Interviewer: The binder covers a helix, neighbouring strands and nearby loops on an archaeal S-adenosylmethionine decarboxylase proenzyme.

The target is: MKVGVGIHIIADFYGVDSKLISTTERMYPIIEGAVKYGRLTKISSDYYQFRPQGASGVVLLAESHLSFHTWPEYGLVTLDIYTCGDPKTADDAFEYLTRELKPTSVTTRKIVRGDLVGEEGLNEMQVEIH

The starting minibinder, our first lead, is: NNNMTPAEKAELRRILRFYIFENKEDIANFEDLIARVESGEKIPDVGGYLTLAFLRDLKAQKQAALARAQAELAAVQ

This is the structural model for those sequences.
């Protein structure tokens, strides 16, 4: 697995129990549990309750973040985990989320961020000027 | 305020109680981080390590936010 300056997991969890994802009270232990299981260092968090249902949140981490938004009407959680630290931390947090959310399917993308930094001959930004 | 139904007030109180809980948990987390740094642990942060000054400032900001939220909850009739 390539490691640049960070690993970003972008995930959509389908077929999740709508009651589980409808409130911040229900989502909080799942999200915070993922942070703990992944051994990520939490700084602070901000969770928002939508009306009549749905939640979003951001957990600020010492070297990264985790964010999510729920769509109870679709049984859907959209989520991303970014870490500048050990890539295994993001993988572990994702494993925990999958286990606790119990989706029927998951779509994921794992993106190495800044993967060209420090690689000889590959670390060029291209700027298009009109 | 006097434009809310009893059900809307109940929902607002539930939301405020969760927000208060969240702030208390963040404060407890800052207290844990402070204790770990005081014990000599080097906790990584972007560009270095978490410092006591930084953590204490964030804790104080959260304590102020908690106090405001508690006052807001008390004001909901």
């Amino acid at each position: 697995m390539k490691v640049g300056v960070g690993i970003h997991i972008i995930a959509d969890f389908y077929g999740v129990d709508s009651k589980l994802i409808s409130t911040t009270e229900r989502m909080y232990p799942i999200i915070e549990g993922a942070v703990k299981y992944g051994r990520l260092t939490k700084i602070s968090s901000d969770y928002y309750q939508f009306r009549p249902q749905g939640a979003s949140g951001v957990v600020l981490l010492a070297e990264s973040h985790l964010s999510f938004h729920t769509w109870p009407e679709y049984g859907l959680v959209t989520l991303d985990i970014y870490t500048c630290g050990d890539p295994k931390t993001a993988d572990d947090a994702f494993e925990y989320l999958t286990r606790e959310l119990k989706p029927t399917s998951v779509t994921t993308r794992k993106i190495v961020r800044g993967d060209l930094v420090g690689e000889e001959g590959l670390n060029e930004m291209q700027v298009e000027i009109h | 305020n006097n434009n809310m139904t009893p059900a809307e007030k109940a929902e607002l109180r539930r939301i405020l109680r969760f927000y208060i809980f969240e702030n208390k948990e963040d404060i407890a987390n800052f207290e844990d981080l402070i204790a770990r740094v005081e014990s000599g642990e080097k906790i990584p942060d972007v560009g270095g390590y978490l410092t006591l000054a930084f953590l204490r400032d964030l804790k104080a900001q959260k304590q102020a936010a908690l106090a405001r939220a508690q006052a807001e909850l008390a004001a909901v009739q």

How are its mutations judged?

Designer: Every structure and every effect on binding is a computed prediction, not a measurement.

Interviewer: In the binder's first helix, F18 nestles against target T24, E25, Y28 and Y47, while loop residue V46 grazes target A62 and E63. Would F18->V + V46->H be expected to raise or lower binding?

Designer: Lower it sharply, leaving no reliable pose. Valine probably cannot fill the ring's space, though either mutation could be responsible.

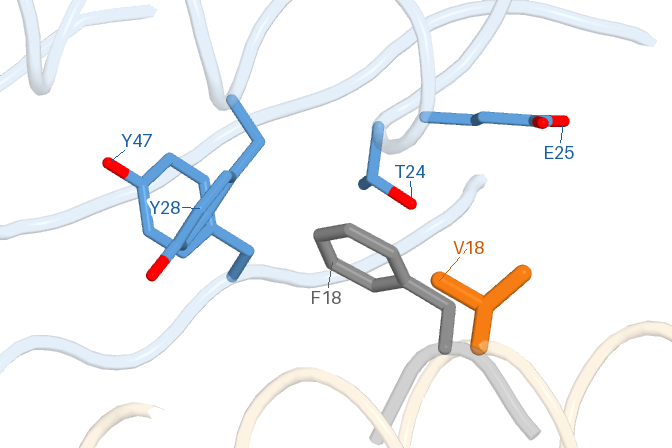
F18->V beside target T24, E25, Y28 and Y47, with the old side chain gray, the new orange and target residues blue. The close-ups each come from a single predicted structure, whose polar contacts are dashed; the text goes by what most predictions agree on, which may be fewer bonds.

Interviewer: On that binder helix, R14 forms a salt bridge with target E25, and N29 hydrogen-bonds to the backbone of target K42 and I43. Is R14->H + N29->E beneficial?

Designer: No, it is predicted to be very detrimental, and the binder's placement becomes uncertain. Histidine is mostly neutral and glutamate lacks the amide donor, so both interactions may fail.

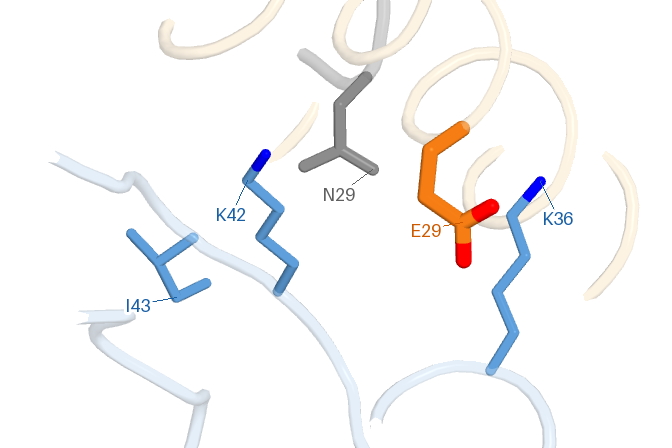
N29->E near target K42 and I43.

Interviewer: Binder F21, also on the first helix, rests against target Y28. Gain, loss or no change from F21->I?

Designer: A predicted loss. Isoleucine makes no lasting contact, perhaps because it lacks the ring's reach.

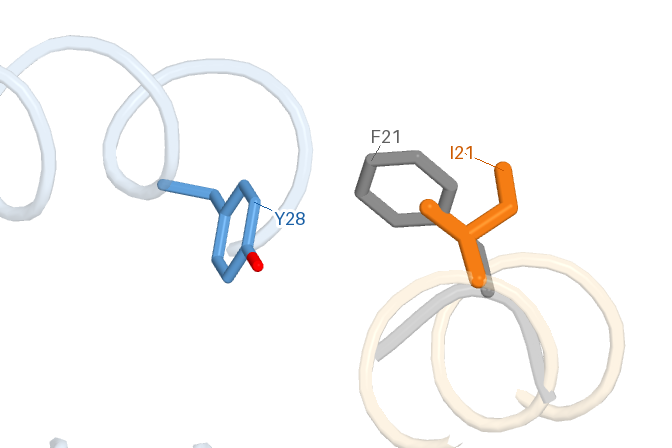
F21->I beside target Y28.

Interviewer: Further along, binder D26 pairs with target K42, touches target S44 and hydrogen-bonds to the target backbone at S45. Does F21->M + D26->Y weaken or strengthen the grip?

Designer: It greatly weakens the modelled grip, and no dependable pose emerges. Losing aspartate's charge and compact shape could explain that, but methionine may contribute.

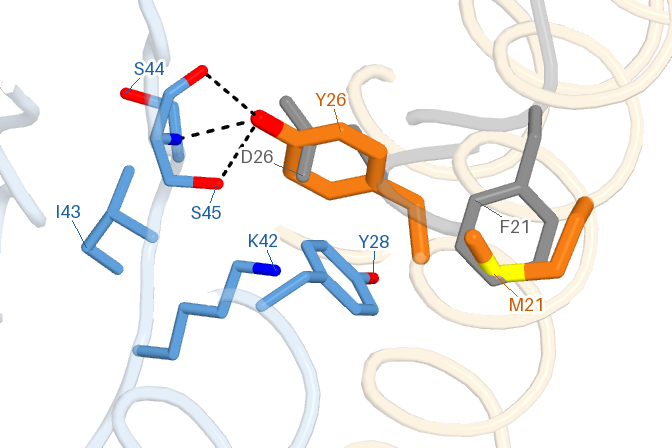
F21->M + D26->Y with target Y28, K42, S44 and S45.

Interviewer: Next to R14's salt bridge, binder I15 leans on target Q49. How would R14->F + I15->W fare against the current lead?

Designer: Far worse, by prediction, with no trustworthy placement. The charge pair is removed, and the large rings may crowd this end of the interface.

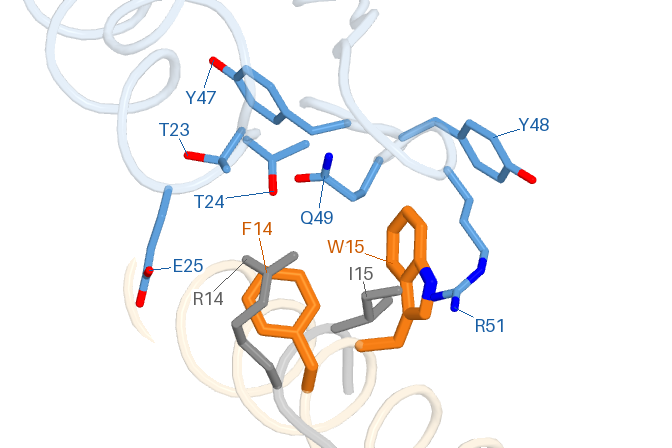
R14->F + I15->W near target E25, Y47, Q49 and R51.

Interviewer: Binder E22 hydrogen-bonds to target S45 and the target backbone at D46 and Y47, close to D46's like charge. What happens with E22->L + D26->T, which also replaces the partner of target K42?

Designer: Predicted binding decreases. L22 lies against target Y28, D46 and Y47, and T26 against target S44, but that packing apparently cannot replace the hydrogen bonds and salt bridge.

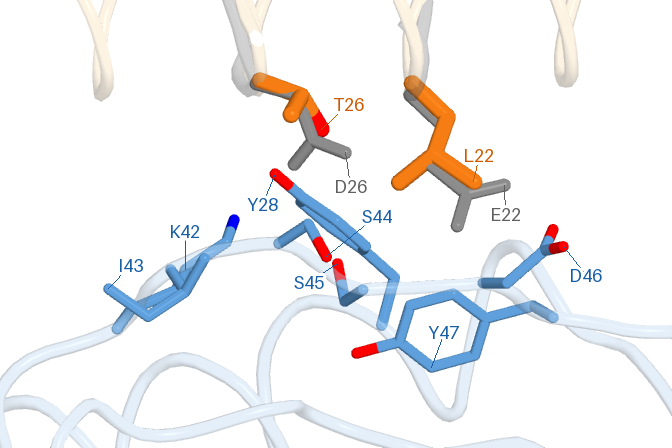
E22->L + D26->T facing target Y28 and K42 through Y47.

Interviewer: In the binder's loop, P44 just brushes target A62. Should P44->R raise or lower binding?

Designer: Neither, in the prediction, so it is not kept. Arginine forms a salt bridge with target E63, which binder V46 now contacts too. These contacts don't explain the lack of gain.

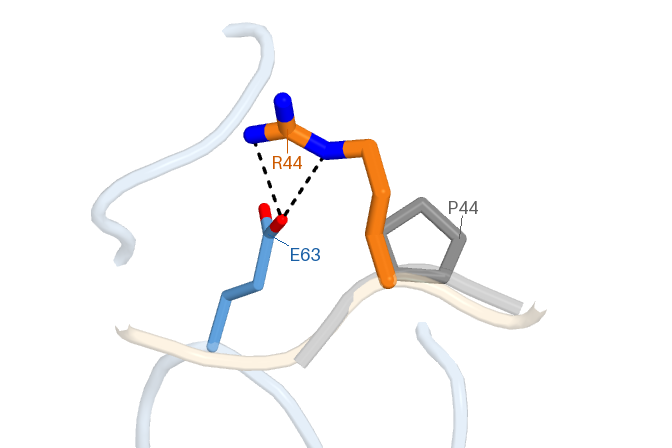
P44->R beside target E63.

Interviewer: Binder F30, on the first helix, covers target I43, as F21 covers target Y28. Can F21->I + F30->T be regarded as beneficial?

Designer: No, it is computed to be about neutral, and the lead stays. I21 loses contact and T30 scarcely reaches, but binder L33 and Y49 meet target I43, and binder G47 makes a backbone hydrogen bond with target A62. Since F21->I alone hurts, the smaller residue at 30 seems to compensate, perhaps by letting the binder resettle.

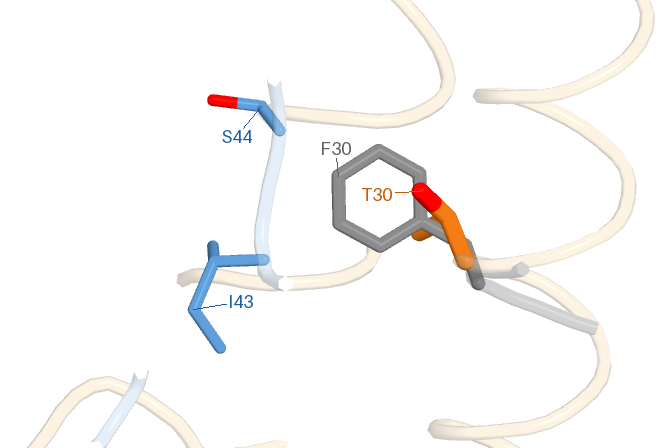
F30->T near target I43 and S44.

Interviewer: The binder's own E25 skims target Y28, one of F18's partners. Gain, loss or no change from F18->L + E25->K?

Designer: A large predicted loss, without a credible pose. This again suggests that position 18 needs its ring, although F18 is never changed alone.

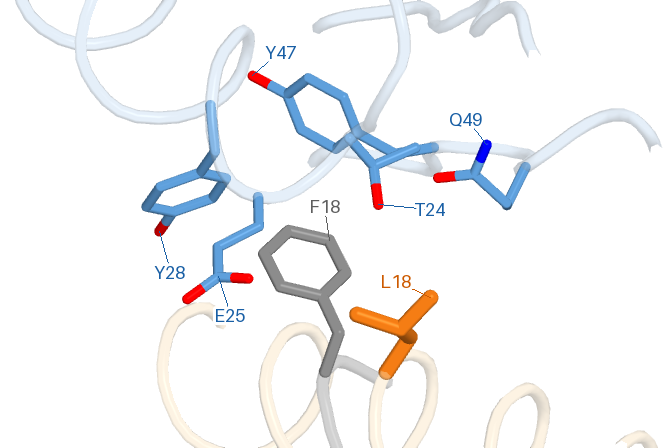
F18->L among target T24, E25, Y28 and Y47.

Interviewer: Does R14->L alone, replacing the partner of target E25, weaken or strengthen the grip?

Designer: It weakens the predicted grip. Leucine finds no stable contact, binder I15 leaves target Q49, and binder N29 loses its bond to target I43. The salt bridge may help position the whole helix.

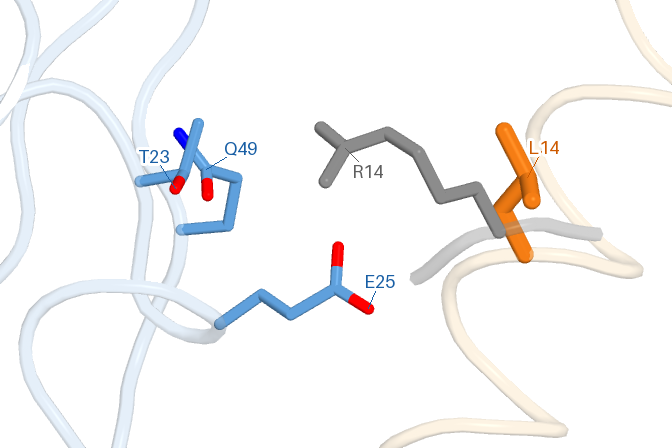
R14->L near target T23, E25 and Q49.

Interviewer: Were the binder to carry R14->I at that same bridge, how would it fare?

Designer: Worse than the current lead, as modelled. Isoleucine holds no contact, and binder E22 loses its bond to target S45. A new salt bridge from binder E11 to target R51 apparently cannot compensate.

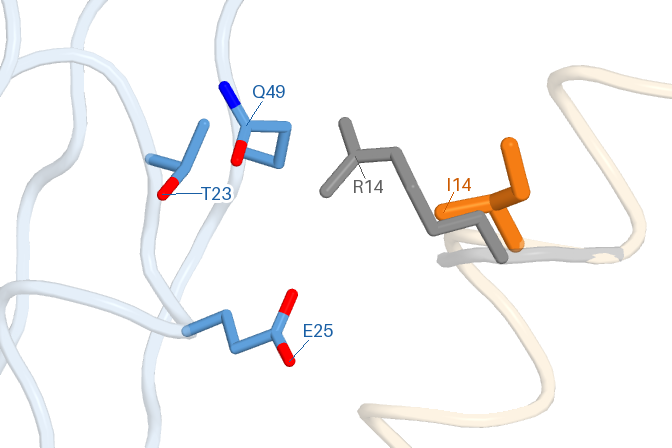
R14->I near target T23, E25 and Q49.

Interviewer: Binder loop residues D45 and V46 only graze target A62, with V46 also brushing target E63. What happens with D45->H + V46->A?

Designer: Predicted binding increases, and this variant becomes the current lead. H45 sits against target A62 and hydrogen-bonds to its backbone, while A46 stays peripheral. Binder P44 meets target E63 and binder K62 pairs with target D46, though binder L50 leaves target I43. Removing an acid near target E63 may help, but neither mutation is isolated.

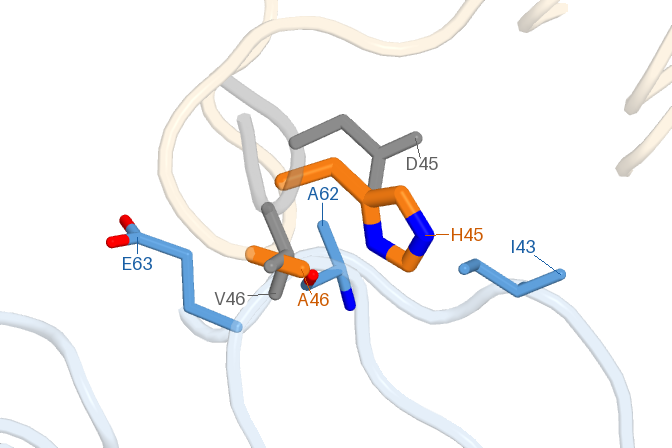
D45->H + V46->A with target I43, A62 and E63.

Interviewer: Binder F30 now touches target I43 and S44. Would F30->L raise or lower binding?

Designer: Raise it, by prediction, so it is carried forward. Leucine keeps hold of target I43, and F54 from the binder's second helix joins it. A smaller hydrophobic side chain probably makes room for its neighbours.

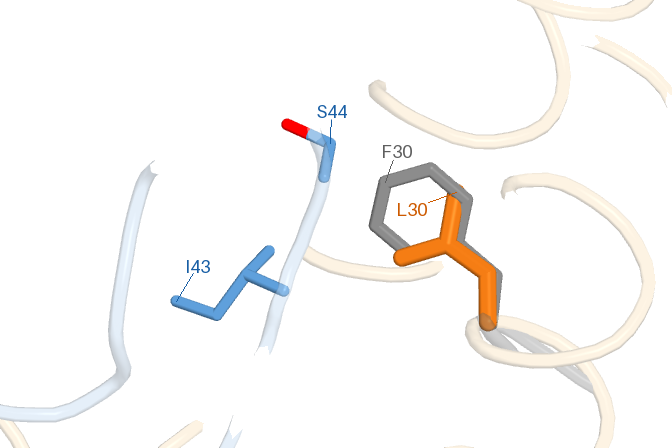
F30->L beside target I43 and S44.

Interviewer: Binder N29 bonds to the target backbone at K42 and I43, and L33, a turn later, skims target T41 through I43. Is N29->W + L33->Y beneficial?

Designer: No, the computed effect is strongly detrimental. Both aromatics contact that stretch and hydrogen-bond to target K42's backbone, but the bond to target I43 disappears. Binder E22 trades packing with target D46 for target Y28, and binder P44 leaves target E63. The bulk may displace the binder.

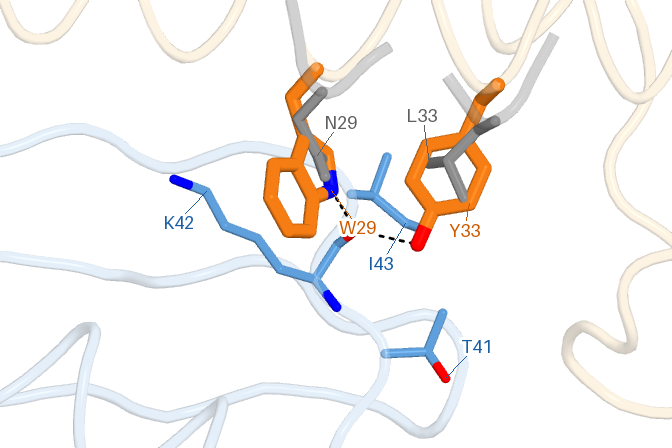
N29->W + L33->Y against target T41, K42 and I43.

Interviewer: Binder Y19 has no lasting contact, while E22 bonds to target S45 and still lies against target Y47 and the acidic D46. Gain, loss or no change from Y19->R + E22->Y?

Designer: A predicted gain, and both join the current lead. Y22 fits against target Y28, D46 and Y47, hydrogen-bonding to that aspartate and to Y47's backbone. Binder D26 adds packing with target S45, while binder F18 leaves target Y47. Relieving repulsion while keeping hydrogen bonds plausibly helps, though R19 could contribute without steady contact.

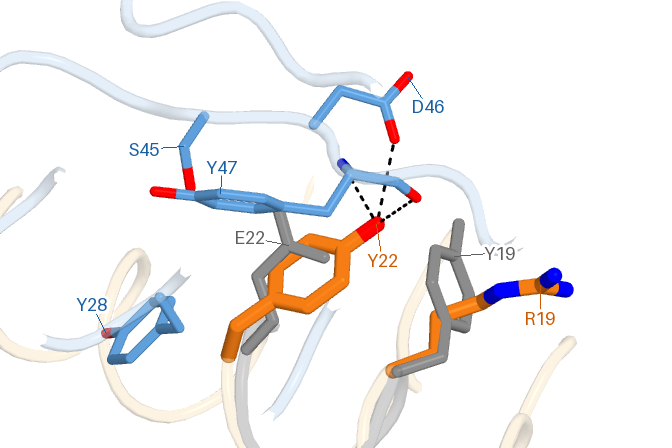
Y19->R + E22->Y with target Y28, S45, D46 and Y47.

Interviewer: Does Y22->N + H45->S, replacing that tyrosine and the histidine bonded to target A62, weaken or strengthen the grip?

Designer: Neither; the modelled grip is essentially unchanged, and the lead stays. N22 hydrogen-bonds to target S45 and touches target Y47, which binder F18 regains. Binder S45, A46 and L50 engage target A62, perhaps offsetting packing lost by binder D26 and P44.

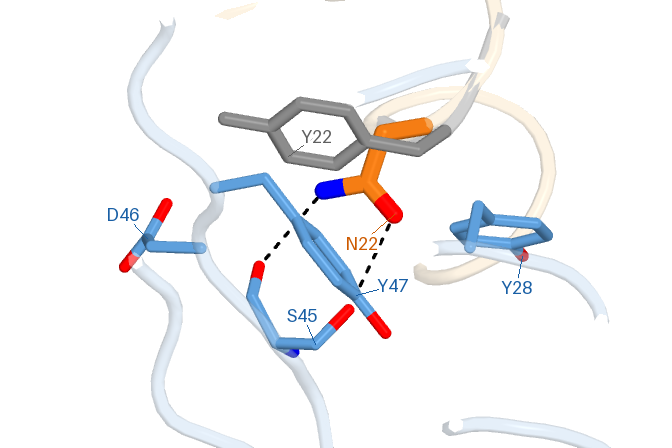
Y22->N near target Y28, S45, D46 and Y47.

Interviewer: Binder R14 still pairs with target E25, and P44 rests on target E63. How would R14->Y + P44->W fare?

Designer: Worse, by prediction. Y14 touches and hydrogen-bonds to target E25, W44 merely brushes target A62 and C84, and binder L50 returns to target I43. A neutral hydrogen bond may be a poor substitute for the salt bridge, though losing proline's contact could also matter.

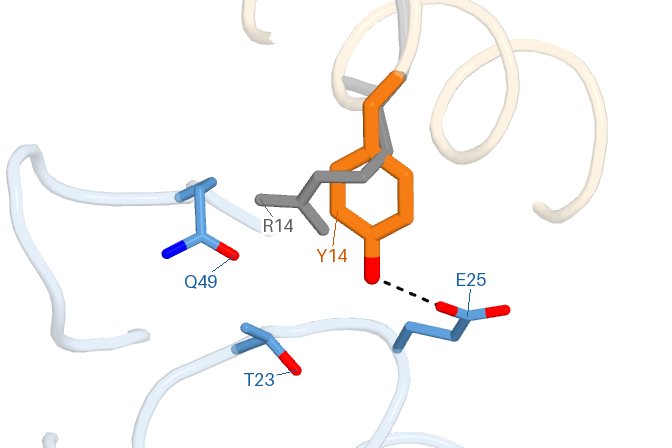
R14->Y near target T23, E25 and Q49.

Interviewer: Binder Y22 spans target Y28, D46 and Y47. What happens with Y22->H?

Designer: Predicted binding decreases. Histidine still touches target Y28 and Y47 and bonds to target S45's backbone, while binder F18 regains target Y47. Losing target D46 may be the cost. The asparagine variant loses it too, but its other contacts may compensate.

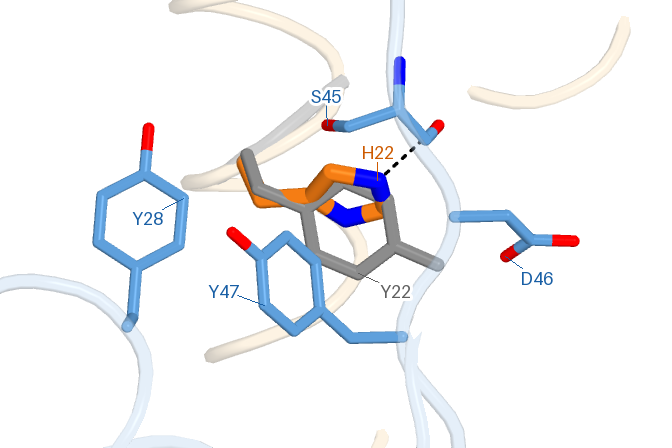
Y22->H near target Y28, S45, D46 and Y47.

Interviewer: Which design comes out best overall?

Designer: The one carrying Y19->R + E22->Y + F30->L + D45->H + V46->A, predicted to bind far better than the start, with a confidently modelled interface.

Its sequence is: NNNMTPAEKAELRRILRFRIFYNKEDIANLEDLIARVESGEKIPHAGGYLTLAFLRDLKAQKQAALARAQAELAAVQ

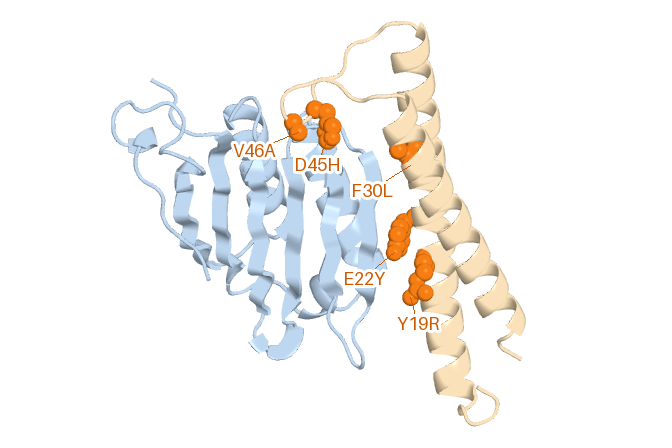
The final complex, with the target pale blue, the binder pale orange and side chains that differ from the start as orange spheres.

Interviewer: What does this target want from a binder?

Designer: Along the binder's first helix, the predictions favor arginine at 14 for target E25, and aromatic rings at 18 and 21 around target Y28. Position 22 suits a neutral hydrogen-bonding residue such as tyrosine, though histidine falls short. Compact, polar D26 and N29 hold target K42 and the strand backbone, and leucine at 30 covers target I43. In the binder's loop, histidine or serine at 45, beside a small residue at 46, reaches target A62.

The predictions disfavor hydrophobic replacements at 14. With less certainty, because those mutations come in pairs, they also disfavor shrinking F18, stripping the polar bonds from 22 and 26, and putting bulky aromatics at 15, 26, 29 or 33.